Scientist: A lysine on a helix stands out at this site on a DUF4878 domain-containing protein from Chitinophaga. The target sequence is: MKYLILFCFTLLVTNCDAQTSPVNVVKEYLSAIDSFDYVKAKKLLILNDNNLKSLQNIKKASDSMTPSKRAKYLSNKKVYHFKEEKVSAETAKIIATNNQGDFTVAIVFNLKKVGNKWLINDYTSDI

The starting binder, a nanobody numbered sequentially along its chain, is: QVQLVESGGGLVQAGGSLRLSCAASGIGDNYLSMAWYRQDPGKQRALVARINSLPGIAYDDSVKGRFTISRDNAKNTVHLQMNSLKPEDTAVYYCNADLLDVDREYWGQGTQVTVSS

Predicted structure:
């Protein structure tokens, strides 16, 4: 009885919300990248060659920053807006935008459902 | 040594297109951002487009949908494709690089873009 309740709460807390919605996966991925949490970011990707290479390049860049640039990057909390451009049972296209002063940065994410989890298949900054 | 050399500026009629190129040497993967700025006489340089190594591309609102920034990593070249040009796009355009491992920006010499009505 207690283990069933605890198991249910443990499942609800750990993984269900993060990967049951394609928008939530994109949100968690961008939060992880923006805080240099590449262990968490990797868990939200389909582990294809392009995604692994992209993540390695991002990590190399963040590791190469001067302390001043790294501190400035971490202090610049980004606020994203999300648009579900197309969502089906097994694929999703999510547009994330972030305004930086008078400029808008946009990233287009394509996701696939793998089992019961949404994962990022690829993304591009071109719209 | 880091060196940025712009090319592709010139005179063009309104509605026309230009492609600016910035040959970057000594940078490789060591960039936080590369960008195109414009400068009008008597004014400070203003951002037109930026491409970031921690991904993202930003455009000034006045050029969005008309200009496209891109980087060819193999050739260490940054491009600005300028379409549907207007007389107000007339300016000197500068290539800029902000490197990862130094607290310094680098600039090219500038290239003149003149759009006649």
């Amino acid at each position: 009885m207690k283990y069933l309740i605890l198991f249910c709460f443990t499942l609800l807390v750990t993984n269900c919300d993060a990967q049951t919605s394609p928008v939530n996966v994109v949100k968690e991925y961008l939060s992880a990248i923006d805080s240099f949490d590449y262990v968490k970011a990797k868990k939200l990707l389909i582990l294809n060659d392009n995604n692994l290479k992209s993540l390695q390049n991002i990590k190399k860049a963040s590791d190469s920053m001067t302390p001043s640039k790294r501190a400035k990057y971490l202090s610049n909390k980004k606020v994203y807006h999300f648009k579900e451009e197309k969502v089906s049972a097994e694929t999703a296209k999510i547009i994330a935008t972030n305004n930086q002063g008078d400029f808008t940065v946009a990233i287009v994410f394509n996701l696939k459902k793998v089992g019961n989890k949404w994962l990022i298949n690829d993304y591009t900054s071109d719209i | 040594q880091v060196q940025l050399v712009e090319s592709g500026g010139g005179l063009v009629q309104a509605g026309g297109s230009l492609r600016l190129s910035c040959a970057a040497s000594g940078i490789g993967d060591n960039y936080l951002s590369m960008a195109w700025y414009r400068q009008d006489p008597g004014k400070q340089r203003a951002l037109v487009a930026r491409i970031n190594s921690l991904p993202g591309i930003a455009y000034d609102d006045s050029v969005k949908g008309r200009f496209t920034i891109s980087r060819d990593n193999a050739k260490n070249t940054v491009h600005l494709q300028m379409n549907s040009l207007k007389p107000e796009d007339t300016a000197v355009y500068y290539c800029n690089a902000d490197l990862l491992d130094v607290d310094r920006e680098y600039w090219g010499q500038g290239t003149q873009v003149t759009v006649s009505s």

Colleague: That lysine, target K69, forms a salt bridge with binder D98 and hydrogen bonds to the CDR3 backbone. Every structure and effect here comes from computational prediction, not measurement.

Scientist: Would V102→A in CDR3 hurt the binder's grip?

Colleague: No, it should improve it, making this the running best. Either residue bonds to target K69 through its backbone, so the branched side chain seems dispensable. CDR2 loses contacts with target I58 and M65, leaving the gain unexplained.

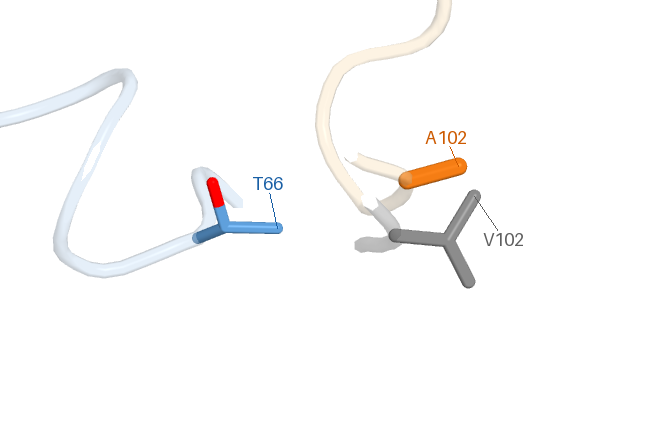
V102→A near target T66, with the old side chain gray, the new one orange and target residues blue. Here and below, any dashes link polar atoms that lie close in one sampled model; the text goes by what most predictions agree on, which may be fewer bonds.

Scientist: How would R50→W in CDR2 change the interaction?

Colleague: It is predicted to weaken it greatly. Arginine hydrogen bonds to target Q100, whereas the variant has no reliable placement. A rigid indole may be a poor substitute for that flexible polar reach.

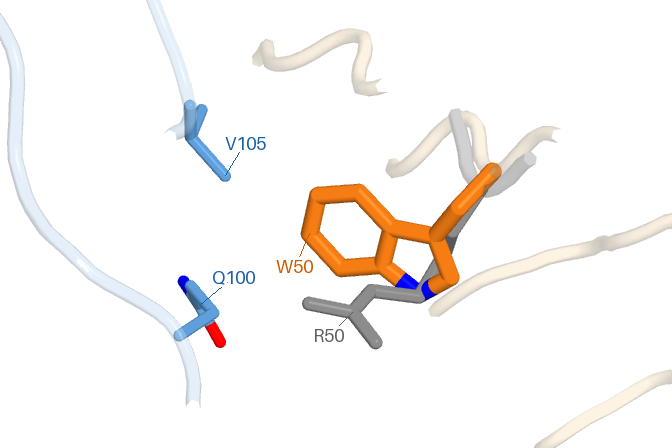
R50→W beside target Q100 and V105.

Scientist: Tell me whether I51→A, P55→L and G56→W, all in CDR2, improve affinity.

Colleague: No, predicted affinity drops sharply. Binder I51 has no stable contact, P55 rests against target I107 and Y123, and the G56 backbone bonds to target S125. The variant cannot be placed confidently, and no single replacement can take the blame.

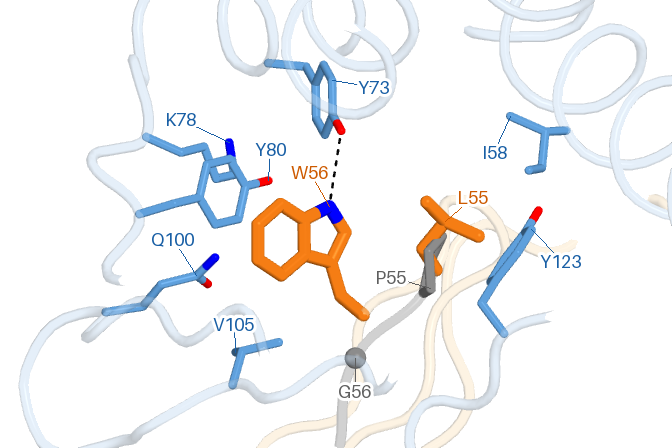
G56→W and P55→L among target residues including Y73, V105 and Y123.

Scientist: Is the variant with G56→M, A58→F and D98→Y stronger than the running best?

Colleague: No, it is modelled as far weaker, with no dependable pose. It enlarges the glycine by target S125 and the alanine grazing target F103, T104 and V105, and removes the charge facing target K69. Crowding or the lost salt bridge could be responsible.

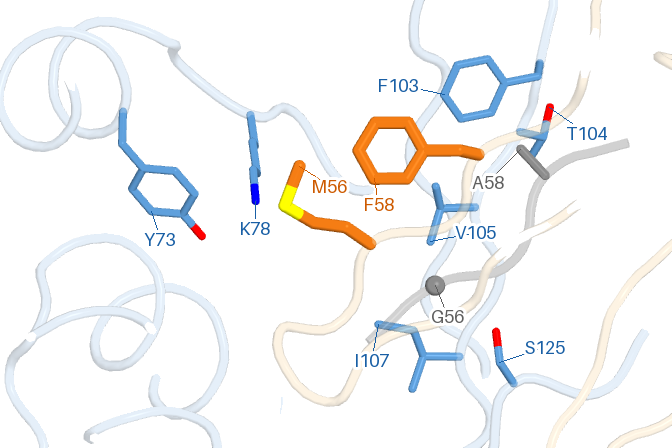
G56→M and A58→F near target F103, T104, V105 and S125.

Scientist: Would D98→F alone hurt the grip?

Colleague: Yes, it should weaken binding severely. Phenylalanine cannot replace the salt bridge to target K69, and no convincing pose emerges, suggesting that this charge pair anchors CDR3.

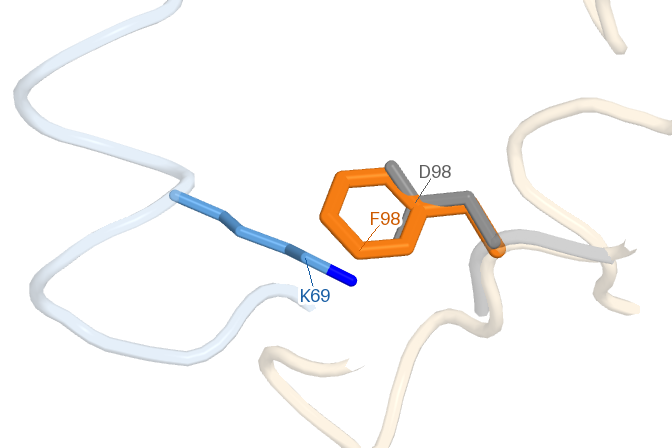
D98→F beside target K69, with the variant laid onto the earlier design's pose.

Scientist: How would D103→N in CDR3 change things?

Colleague: It would greatly weaken predicted binding. Aspartate lies against target T66 and hydrogen bonds to it, while the variant's placement is uncertain. Asparagine is similar in size, so the charged, stronger hydrogen bond acceptor probably matters.

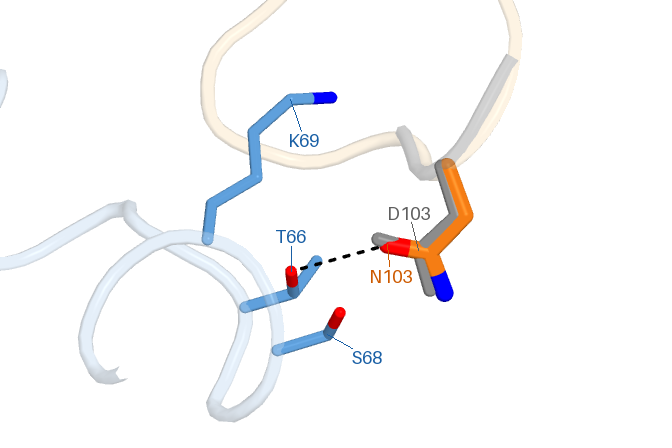
D103→N near target T66, S68 and K69.

Scientist: Does I57→L in CDR2 improve affinity?

Colleague: No, computed affinity falls steeply. Isoleucine sits against target S125, but the binder shifts and leucine only brushes target K78. The altered branching may unsettle this particular version of the loop.

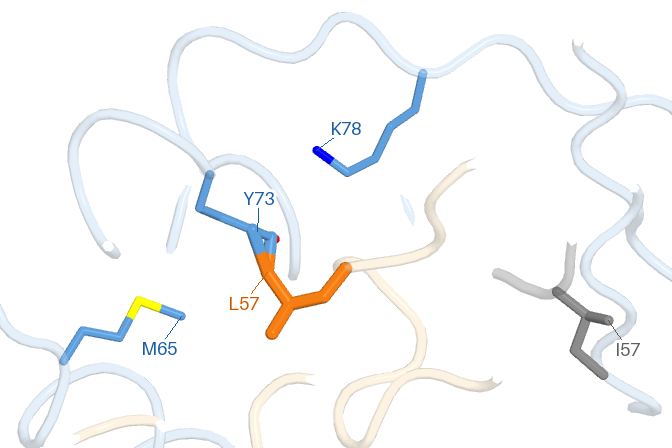
I57→L with target M65, Y73 and K78, the old binder laid onto the new pose.

Scientist: Is the I51→T variant stronger than the running best?

Colleague: No, it is predicted to be much weaker. Binder I51 has no lasting target contact and the variant has no trustworthy pose, so contacts offer no explanation. Isoleucine might support CDR2 from within the nanobody.

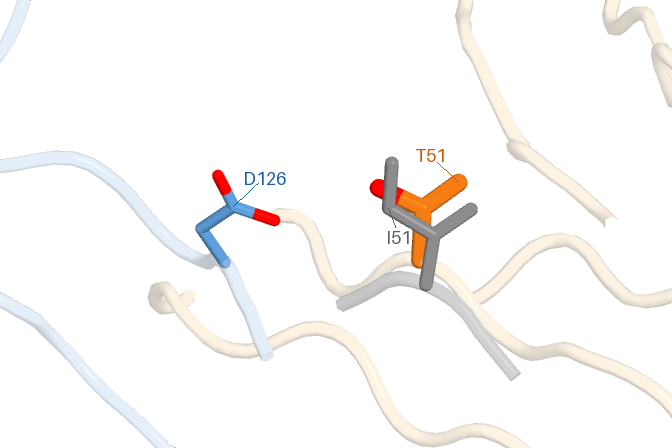
I51→T with target D126.

Scientist: Would A58→G in CDR2 hurt the grip?

Colleague: No, it should improve it greatly, and it joins V102→A in the running best. Like alanine, glycine only grazes target F103, T104 and V105. But binder I57 and Y59 gain backbone hydrogen bonds to the backbone of target A106 and T104, respectively, and target F103 now meets binder R50 instead of D60. Removing the methyl plausibly lets the strands approach and pair.

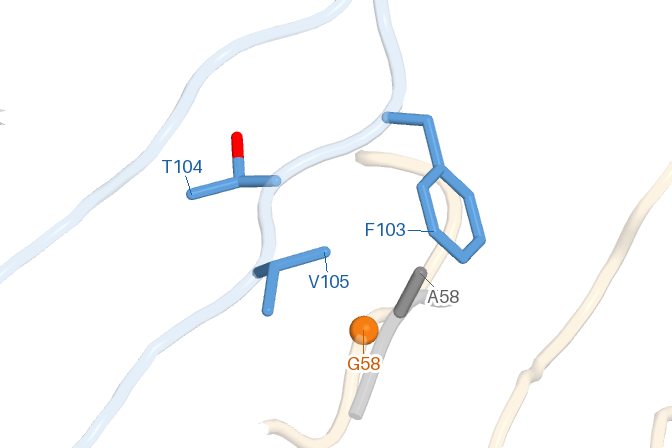
A58→G beside target F103, T104 and V105.

Scientist: How would S53→V, L54→I and P55→I in CDR2 change the interaction?

Colleague: They are expected to strengthen it, and all are carried forward. Position 53 goes from no steady contact to brushing target I58 and A61. Position 54 keeps target I58, A61 and Y73 and adds F36, while 55 trades target I33, I107 and Y123 for Y73, K78 and V105. Target Y73 also gains packing from binder L32 and a hydrogen bond from N52. Binder I57 picks up target D126 but loses its bond to A106. Branched nonpolar side chains seem to suit this largely hydrophobic patch, though the credit is shared.

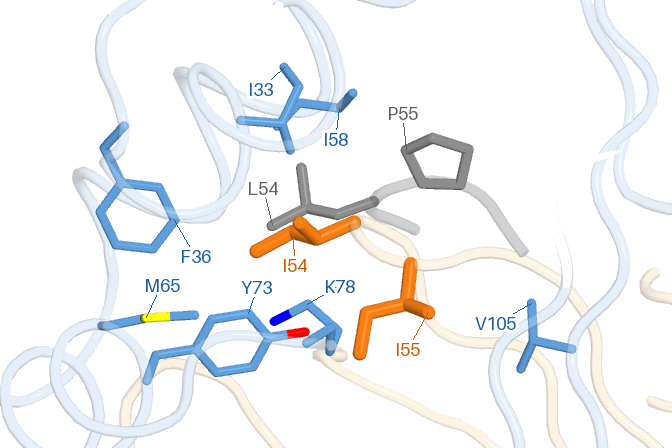
L54→I and P55→I among target residues including F36, I58, Y73, K78 and V105.

Scientist: Tell me whether Y59→K in CDR2 improves affinity.

Colleague: No, predicted affinity is about steady, so tyrosine stays. Both residues pair with target T104 backbone to backbone, which probably explains the tolerance.

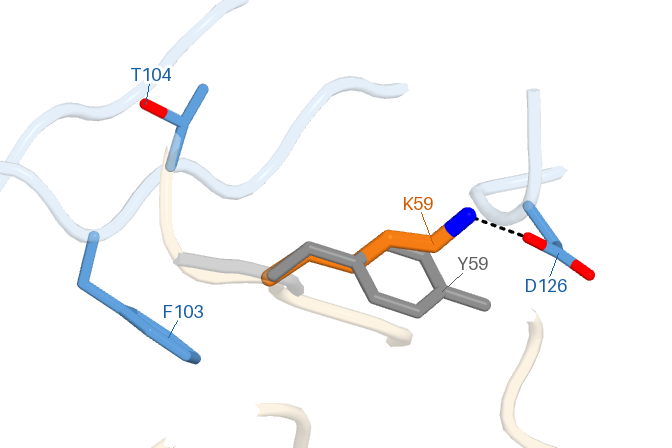
Y59→K with target F103, T104 and D126.

Scientist: Is the variant with N52→P, G56→N and Y59→W a stronger binder?

Colleague: No, it is computed to be far weaker, without a credible pose. Previously, these positions bond to target Y73, skim S125 and pair with T104, respectively. Proline removes a polar side chain and may distort CDR2, but its effect isn't isolated.

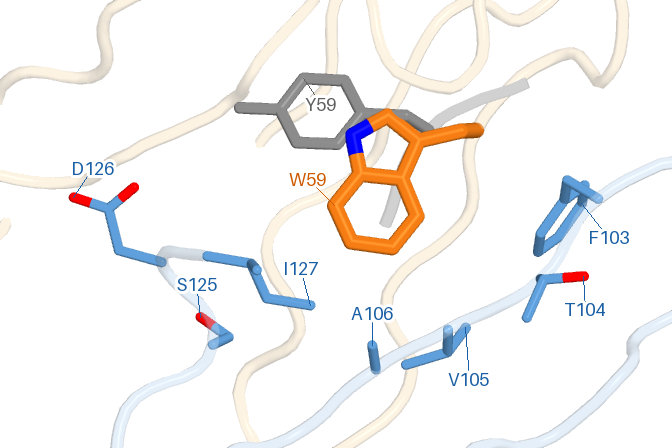
Y59→W near target F103, T104, A106 and D126.

Scientist: Would N52→V by itself hurt the grip?

Colleague: Yes, it should weaken binding. Valine cannot make the hydrogen bond to target Y73 and finds no steady partner. Binder L32 also loses target M65, and binder I55 loses target V105, so asparagine may help seat the surrounding loops.

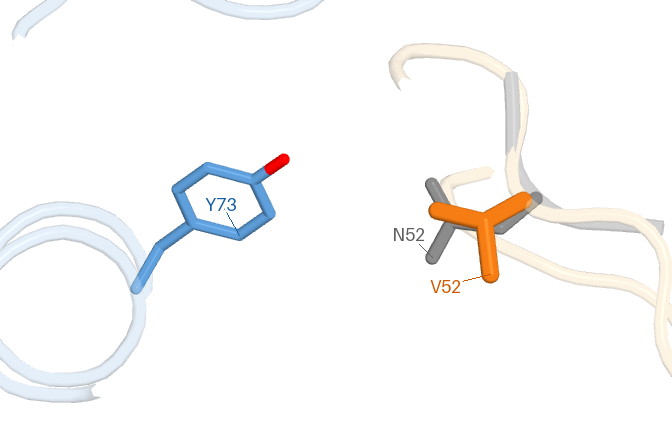
N52→V beside target Y73.

Scientist: How would I57→L, D98→E and L100→V change the interaction?

Colleague: Little change is predicted, and the running best stands. Glutamate keeps the salt bridge to target K69. Valine, like leucine, contacts target A61, S64 and M65 and pairs with the T66 backbone. Binder L57 holds target S125 but not D126, and binder I55 loses target Y73. I57→L was costly earlier, so its effect apparently depends on the surrounding sequence.

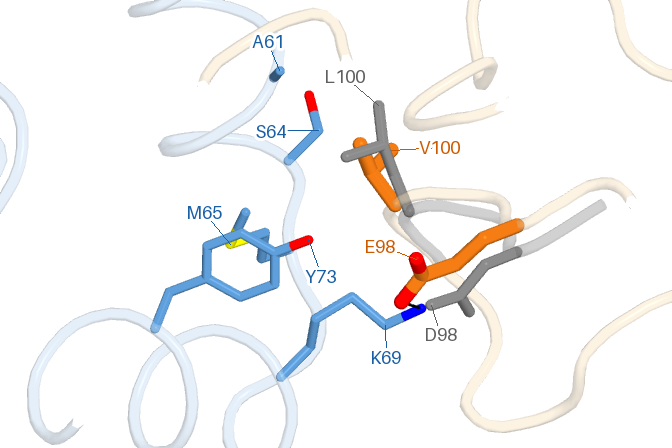
L100→V and D98→E near target A61, S64, M65 and K69.

Scientist: Does G56→P improve affinity?

Colleague: No, modelled affinity drops. Where glycine skims target S125, proline presses against both S125 and I107. However, binder L32 and N52 lose target Y73, and binder I54 loses target I58. The ring may gain local contact at the expense of the loop's shape.

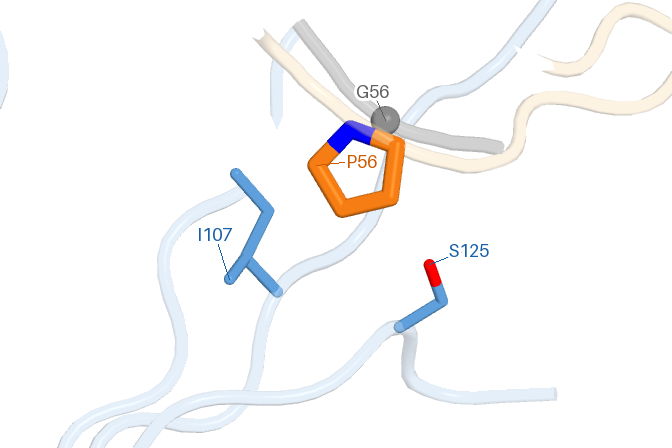
G56→P beside target I107 and S125.

Scientist: Is the variant with L32→Q in CDR1, N52→L and G58→Y stronger than the running best?

Colleague: No, it is predicted to be far weaker. Position 32 keeps target M65 but loses K69 and Y73, and 52 loses its bond to target Y73. Tyrosine rests on target F103 where glycine skimmed the strand, while binder I55 moves from target Y73, K78 and V105 to I107 and Y123. Both the loss of Y73 contacts and bulk beside the strand could contribute.

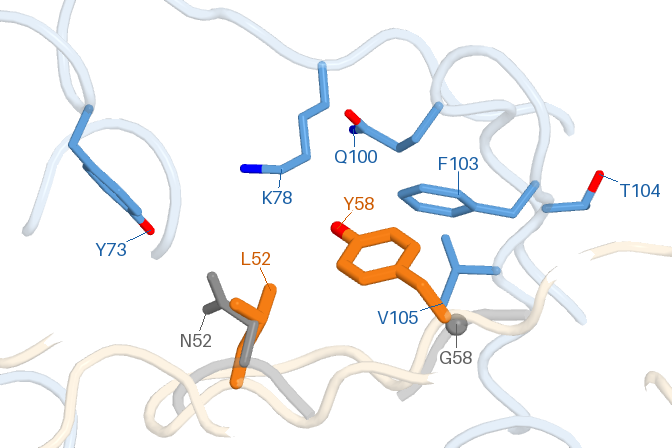
G58→Y and N52→L near target Y73, F103, T104 and V105.

Scientist: Which design is best overall?

Colleague: The one carrying V102→A, A58→G, S53→V, L54→I and P55→I. It has a confidently modelled interface and is predicted to bind far better than the start. Its sequence is: QVQLVESGGGLVQAGGSLRLSCAASGIGDNYLSMAWYRQDPGKQRALVARINVIIGIGYDDSVKGRFTISRDNAKNTVHLQMNSLKPEDTAVYYCNADLLDADREYWGQGTQVTVSS

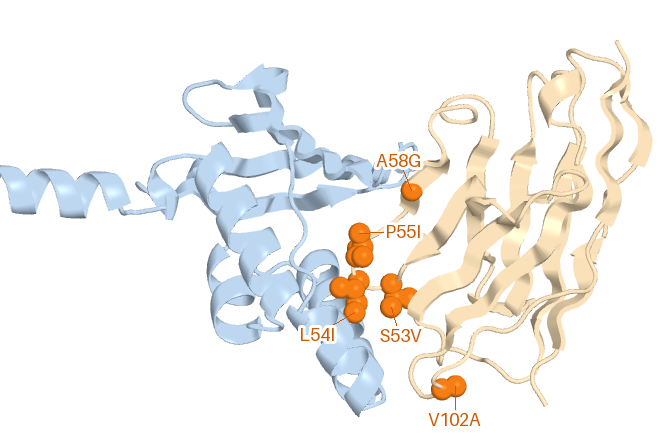
The whole final complex, with the target pale blue, the binder pale orange and side chains that differ from the start as orange spheres.

Scientist: What does this target want from a binder?

Colleague: In CDR3, the predictions favor an acid at 98 for target K69, aspartate at 103 for target T66, a nonpolar side chain at 100 and alanine over valine at 102. Around target Y73, they favor binder L32 and N52, with branched hydrophobic residues at 53 to 55 as a group. Along the target strand, they favor glycine at binder 58, apparently to allow backbone pairing, while 59 tolerates lysine as well as tyrosine. They also favor keeping binder R50, I51 and G56, and avoiding neutral replacements for those CDR3 acids, proline at 56 and probably bulk at 58.